Researcher: The target is a bacterial HMA domain-containing protein.

Target sequence: MINEKIKIDGMSCGHCIMAVRKELSRLPLKIKDVSIGSAEIEYDEAKVTSDEIKKAINKAGYSIPDNLQG

Starting minibinder: GVEERLERAFQFLLRRVEESEDPERAAHLGFYLFAKRVERTMNDLPDRGLLSHEFADAIFDFYDEKHAEMMRAVRRRLAQQ

The two are predicted to dock like this:
Amino acid sequence: MINEKIKIDGMSCGHCIMAVRKELSRLPLKIKDVSIGSAEIEYDEAKVTSDEIKKAINKAGYSIPDNLQG
Amino acid sequence: GVEERLERAFQFLLRRVEESEDPERAAHLGFYLFAKRVERTMNDLPDRGLLSHEFADAIFDFYDEKHAEMMRAVRRRLAQQ
């Protein structure tokens, strides 16, 4: 089990919170909090990959900031 | 129940927007607080054995309908100016 607070770019309002929560709720994970700019989740790394989480955030219309390549 | 309590919270916020001198600001803050209340309601459901995908989807649909209602109220208020 991993407990993670993820930084999310592009969120600016309460509507964004529900959009992110909606997409994350499709994954087998526990959503502890979604706030402007972040989501705190708990998941089993054997059942959910970080790529699947990133894709859910992107589907909601936002992004997880990456380091520059390299 | 859950829906009745959320509806009452929404109606309170809608009234604040309708009475506000700055309906856009009132709606922005009020809907953030409403979203946080909906989130807390949803977080409580799994521990009580009440969560299902169907119920979660119903809450999301309810939220979307209330968001649309709030935006109509804001547009109506701005048109009166």

Modeller: All structures and outcomes here are computed predictions, not measurements.

Researcher: What do the binder edits His28Tyr and Met42Trp do in the first trial?

Modeller: Predicted affinity falls. On helix 2, His28 grazes target Ser12 and Cys13, while Met42 rests against target Arg21. The variant has no reliable pose, so the cause is unclear. The start remains the running best.

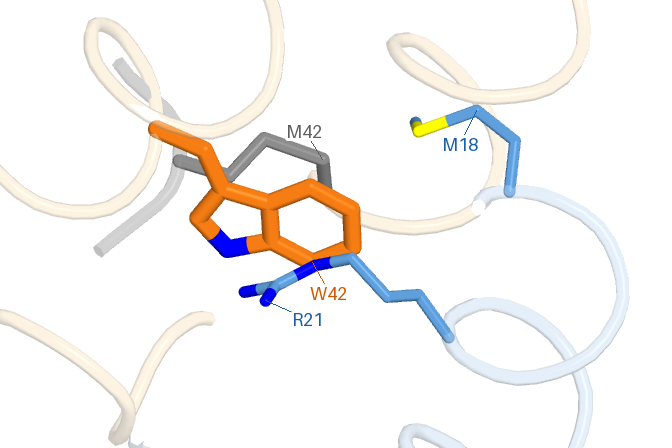
Met42Trp near target Met18 and Arg21, with the old side chain gray, the new one orange and target residues blue. Dashes in these pictures mark polar contacts in a single prediction; the text goes by what most predictions agree on, which may be fewer bonds.

Researcher: What about Tyr63Phe, on helix 3?

Modeller: Predicted binding is stronger, making this the running best. Tyrosine hydrogen-bonds to the backbone of target Gly14 and His15. Phenylalanine loses those bonds but still packs against target His15 and Met18, suggesting that the ring matters more than the hydroxyl.

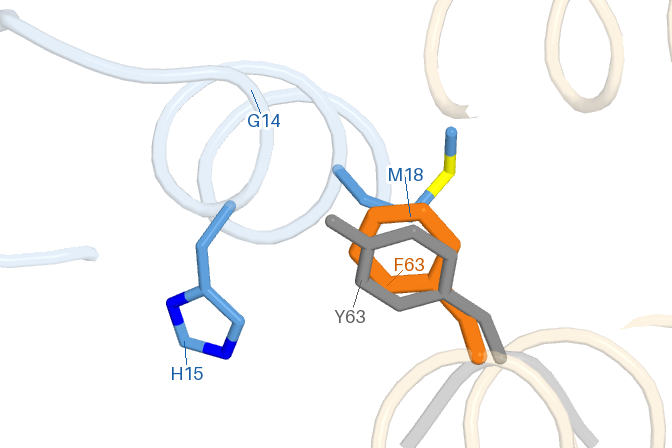
Tyr63Phe beside target Gly14, His15 and Met18.

Researcher: And Val38Leu with Glu39Tyr?

Modeller: Predicted affinity falls sharply. Val38 touches target Met18, while Glu39 forms a salt bridge with target Arg21 and a hydrogen bond to the target's Val34 backbone. Larger side chains may crowd this area, though their placement is uncertain.

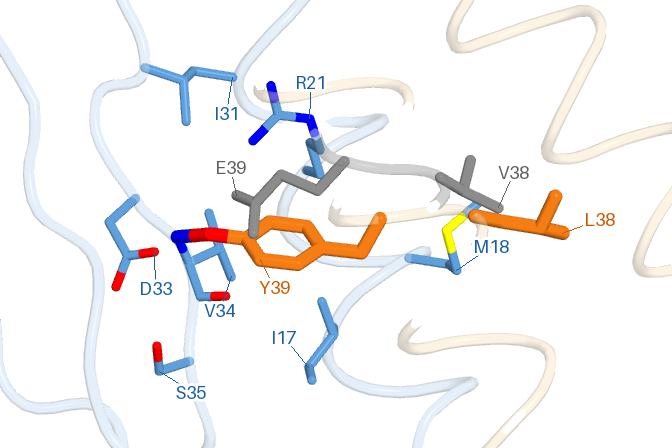
Val38Leu and Glu39Tyr near target Met18, Arg21 and Val34.

Researcher: How does Asn43His fare?

Modeller: Predicted binding is much weaker. Asn43 hydrogen-bonds to target Arg21. Histidine yields no dependable pose; although it is also polar, its ring may not reproduce the small amide's geometry.

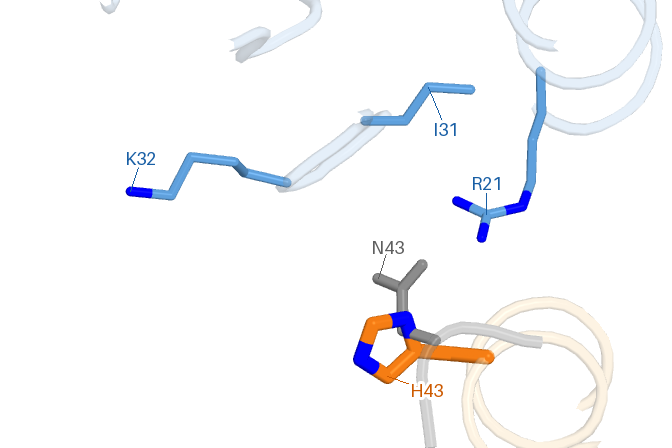
Asn43His beside target Arg21 and Lys32.

Researcher: What happens with Tyr32Trp?

Modeller: Predicted affinity decreases greatly. Tyr32 lies against target Ile17 and Ile36, a hydrophobic surface suited to an aromatic ring. Tryptophan may be too bulky, but no trustworthy pose confirms that.

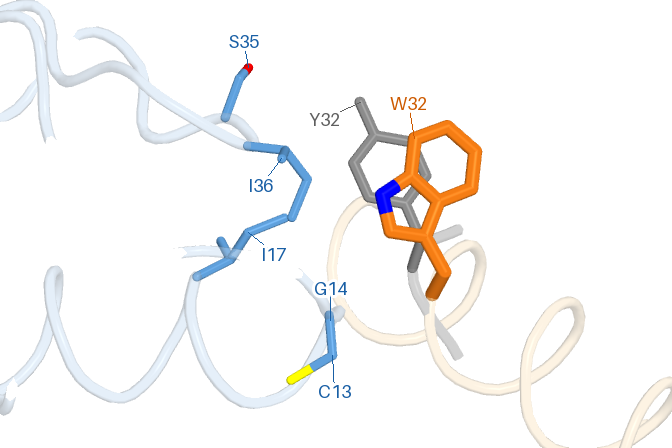
Tyr32Trp beside target Ile17 and Ile36.

Researcher: And Tyr32His together with Asn43Trp?

Modeller: Predicted binding is far weaker. The edits put both packing against the target isoleucines and the hydrogen bond to target Arg21 at risk. The new contacts are uncertain, and the two effects cannot be separated.

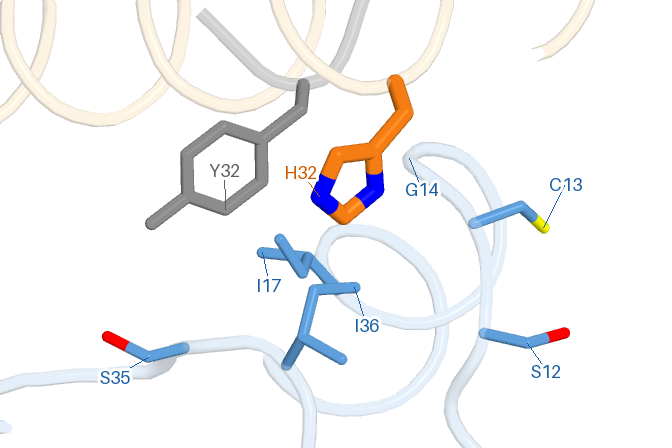
Tyr32His near target Ile17 and Ile36.

Researcher: What about Tyr32Ile with Ala35Tyr?

Modeller: There is a large fall in predicted affinity. Ala35 sits against target Gly14, where a ring probably has little room, and isoleucine may not cover Tyr32's patch. The binder cannot be placed reliably.

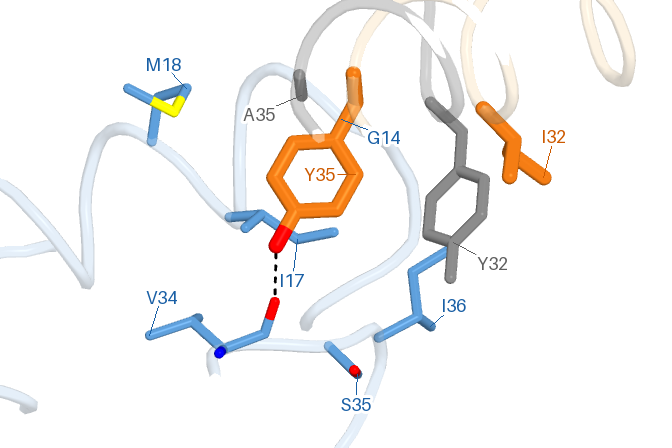
Tyr32Ile and Ala35Tyr near target Gly14, Ile17 and Ile36.

Researcher: How do Glu39Trp and Asn43Tyr do?

Modeller: Predicted affinity decreases steeply. Both original residues make polar contacts with target Arg21. Bulky aromatics plausibly disrupt that arrangement, though the variant's pose is unresolved.

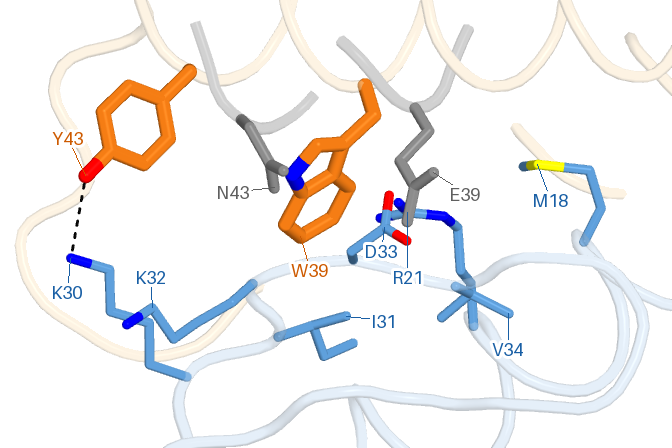
Glu39Trp and Asn43Tyr near target Arg21, Asp33 and Val34.

Researcher: And Tyr32Asp alone?

Modeller: Predicted binding is much weaker, with no settled pose. A short, charged side chain is probably a poor substitute for the ring against target Ile17 and Ile36.

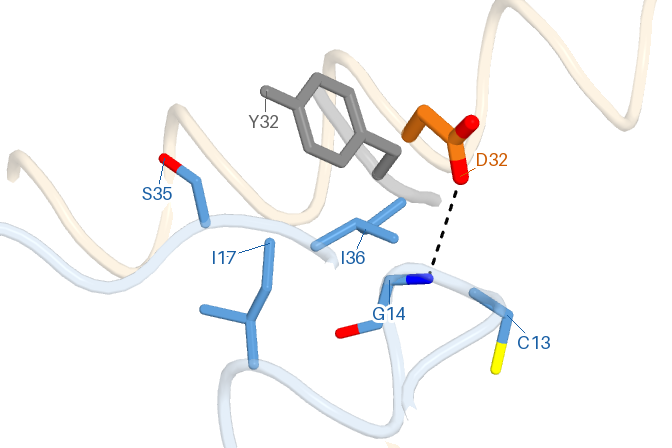
Tyr32Asp beside target Ile17 and Ile36.

Researcher: What does Phe60Gln do?

Modeller: Predicted affinity falls a long way. From helix 3, Phe60 spans target Met18, Arg21, Lys22 and Ser25. Arginine and lysine have nonpolar stems that a ring can cover. Glutamine's contacts are uncertain, but it presumably lacks the necessary hydrophobic surface.

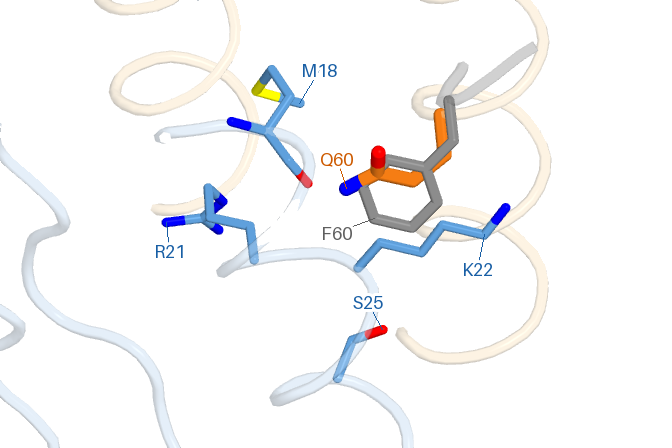
Phe60Gln among target Met18, Arg21, Lys22 and Ser25.

Researcher: What about Ala35Glu with His67Arg?

Modeller: Predicted binding is far weaker. Ala35 meets target Gly14, and His67 leans on target His15. Fitting a charged glutamate into alanine's space could be costly, but the pose is unreliable and arginine may contribute too.

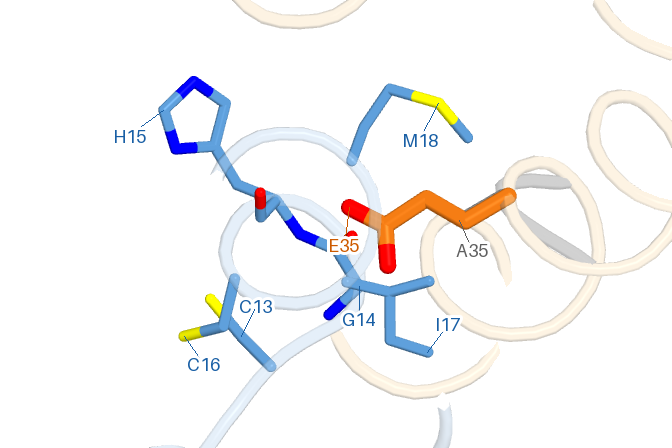
Ala35Glu, laid onto the earlier design's pose, near target Gly14 and Ile17.

Researcher: And Phe31Tyr with Phe60Leu?

Modeller: Predicted affinity decreases sharply, leaving no credible pose. Phe31 only brushes target Gly14 and His15, whereas Phe60 packs broadly against the target helix. Losing that ring is a plausible cause, though this trial does not isolate it.

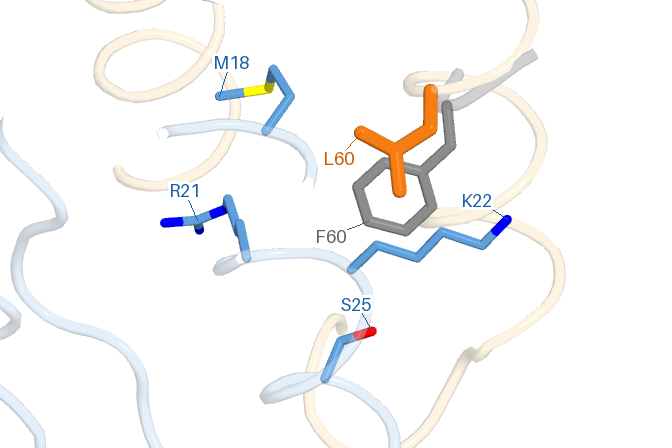
Phe60Leu among target Met18, Arg21, Lys22 and Ser25.

Researcher: How does His28Met fare?

Modeller: Predicted binding is much weaker. In the running best, His28 hydrogen-bonds to the backbone of target Ser12 and packs against Cys13 in the same loop. Methionine cannot donate that bond, which may explain the result, although its position is uncertain.

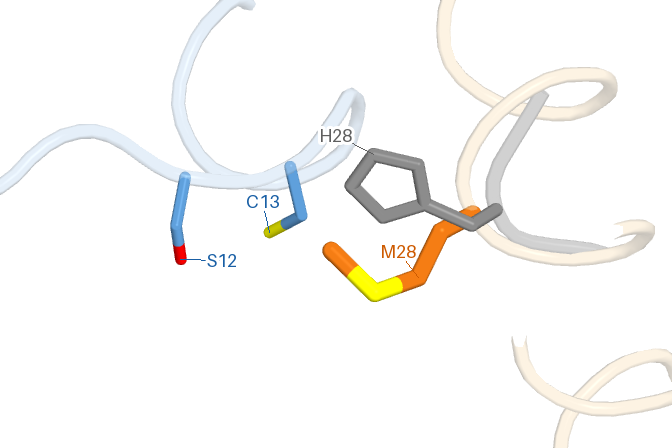
His28Met beside target Ser12 and Cys13.

Researcher: What follows from Ala35Val and Phe63Ser?

Modeller: Predicted affinity falls steeply. Valine reaches target Ile17 and Met18 as well as Gly14, but serine loses the ring's packing against target His15 and only skims Met18. Binder Phe60 also trades target Arg21 for Ala19. The lost ring may outweigh valine's added contacts, or valine may itself displace the binder.

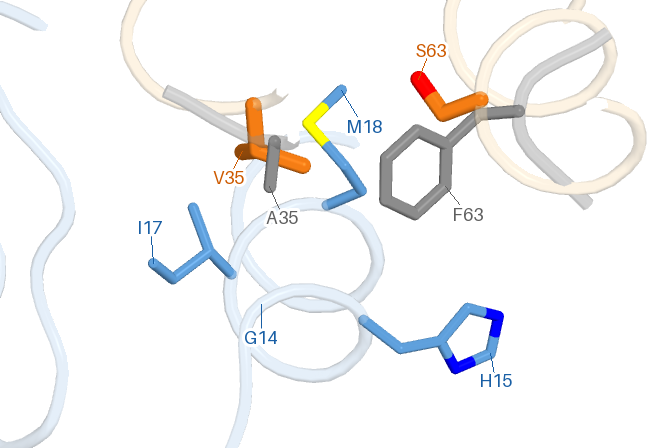
Ala35Val and Phe63Ser near target Gly14, His15, Ile17 and Met18.

Researcher: And Glu39Gln with Asp57Met?

Modeller: Predicted affinity rises, and both edits enter the running best. Glu39 pairs with target Arg21 but sits near the target's negative Asp33. Neutral glutamine hydrogen-bonds to both and keeps the bond to the target's Val34 backbone. Met57 grazes target Ser25, whereas aspartate has no lasting contact. Relief of charge repulsion may help, but neither edit is tested alone.

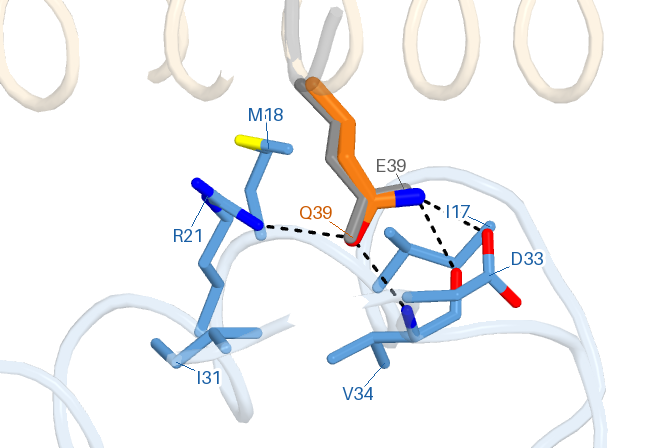
Glu39Gln beside target Arg21, Asp33 and Val34.

Researcher: What about Gln39Leu with Asn43Tyr?

Modeller: Predicted binding is far weaker. Leucine cannot form glutamine's side-chain hydrogen bonds, and tyrosine may disrupt Asn43's bonds to target Arg21 and the Lys32 backbone. Without a dependable pose, that explanation remains an inference.

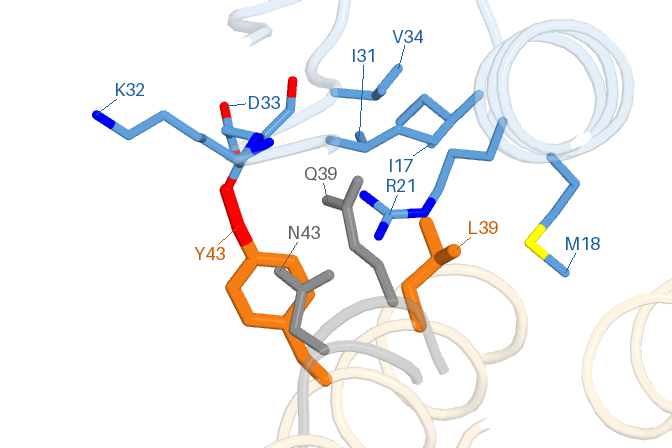
Gln39Leu and Asn43Tyr near target Arg21, Lys32 and Asp33.

Researcher: How do Phe31Met and Met57Phe do?

Modeller: Predicted affinity increases, and both are carried forward. Position 31 stays peripheral, now brushing only target Gly14. Position 57 goes from grazing target Ser25 to packing against Lys22, Ser25 and Arg26. That broader coverage may explain the gain, although Met31 could contribute.

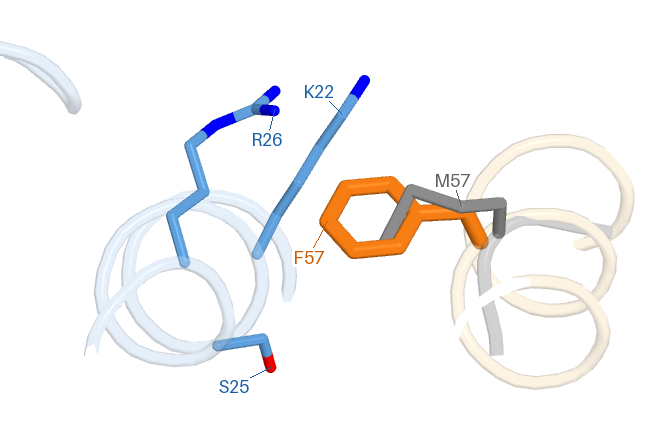
Met57Phe beside target Lys22, Ser25 and Arg26.

Researcher: And Asn43Gln?

Modeller: Predicted affinity decreases greatly. Glutamine keeps the bond to the target's Lys32 backbone but loses the one to Arg21. Binder Phe57 and Phe60 both leave target Ser25, which binder His53 now touches, and Phe60 shifts from target Arg21 to His15 and Ala19. One extra methylene seems enough to unsettle the neighbouring helix's packing.

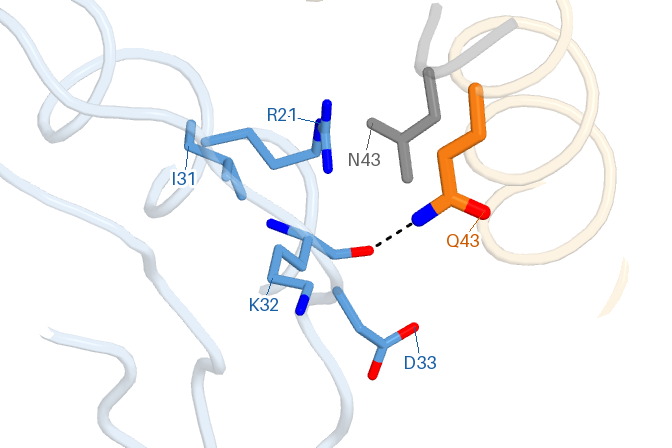
Asn43Gln beside target Arg21 and Lys32.

Researcher: What does Pro46Glu do?

Modeller: Predicted binding is stronger, so this becomes the running best. Proline makes no consistent contact, and glutamate only lightly touches target Arg21 and Lys30. However, binder Asp47 gains a salt bridge with target Lys30. The benefit may be indirect, with proline's removal letting helix 2 position its neighbour better.

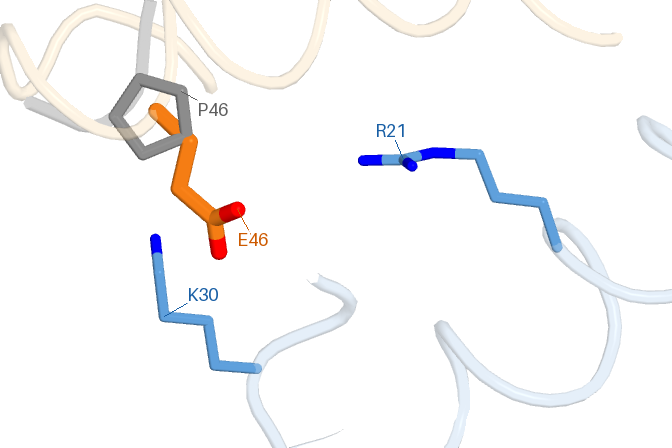
Pro46Glu near target Arg21 and Lys30.

Researcher: Which design ranks best overall?

Modeller: That one, with far stronger predicted binding than the start. Relative to the start, it carries Phe31Met, Glu39Gln, Pro46Glu, Asp57Phe and Tyr63Phe.

Its sequence: GVEERLERAFQFLLRRVEESEDPERAAHLGMYLFAKRVQRTMNDLEDRGLLSHEFAFAIFDFFDEKHAEMMRAVRRRLAQQ

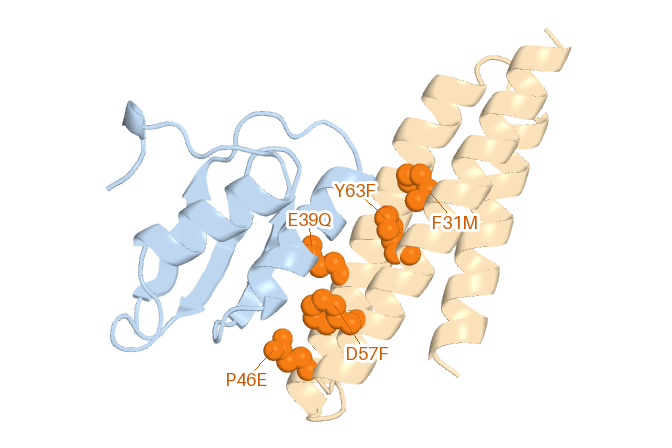
The final complex, with the target pale blue, the binder pale orange and side chains that differ from the start as orange spheres.

Researcher: What does this target want from a binder?

Modeller: On binder helix 3, the predictions favor phenylalanines at 57, 60 and 63, covering the target helix from His15 to Arg26. On helix 2, they favor His28 at the target's Ser12 loop, Tyr32 against target Ile17 and Ile36, and probably a small residue at 35, opposite target Gly14.

Around target Arg21 and the nearby strand, they favor precisely sized amides, Gln39 and Asn43. Complementary charges flank these, with binder Lys36 meeting target Asp33, and binder Asp47 meeting target Lys30 once glutamate replaces Pro46.

The predictions argue against bulky or hydrophobic replacements at 39 and 43, lengthening Asn43, replacing Tyr32, or removing the rings at 60 and 63. The preferences at 35, 39 and 57, and the need for a ring at 63, rest on paired edits and are less certain.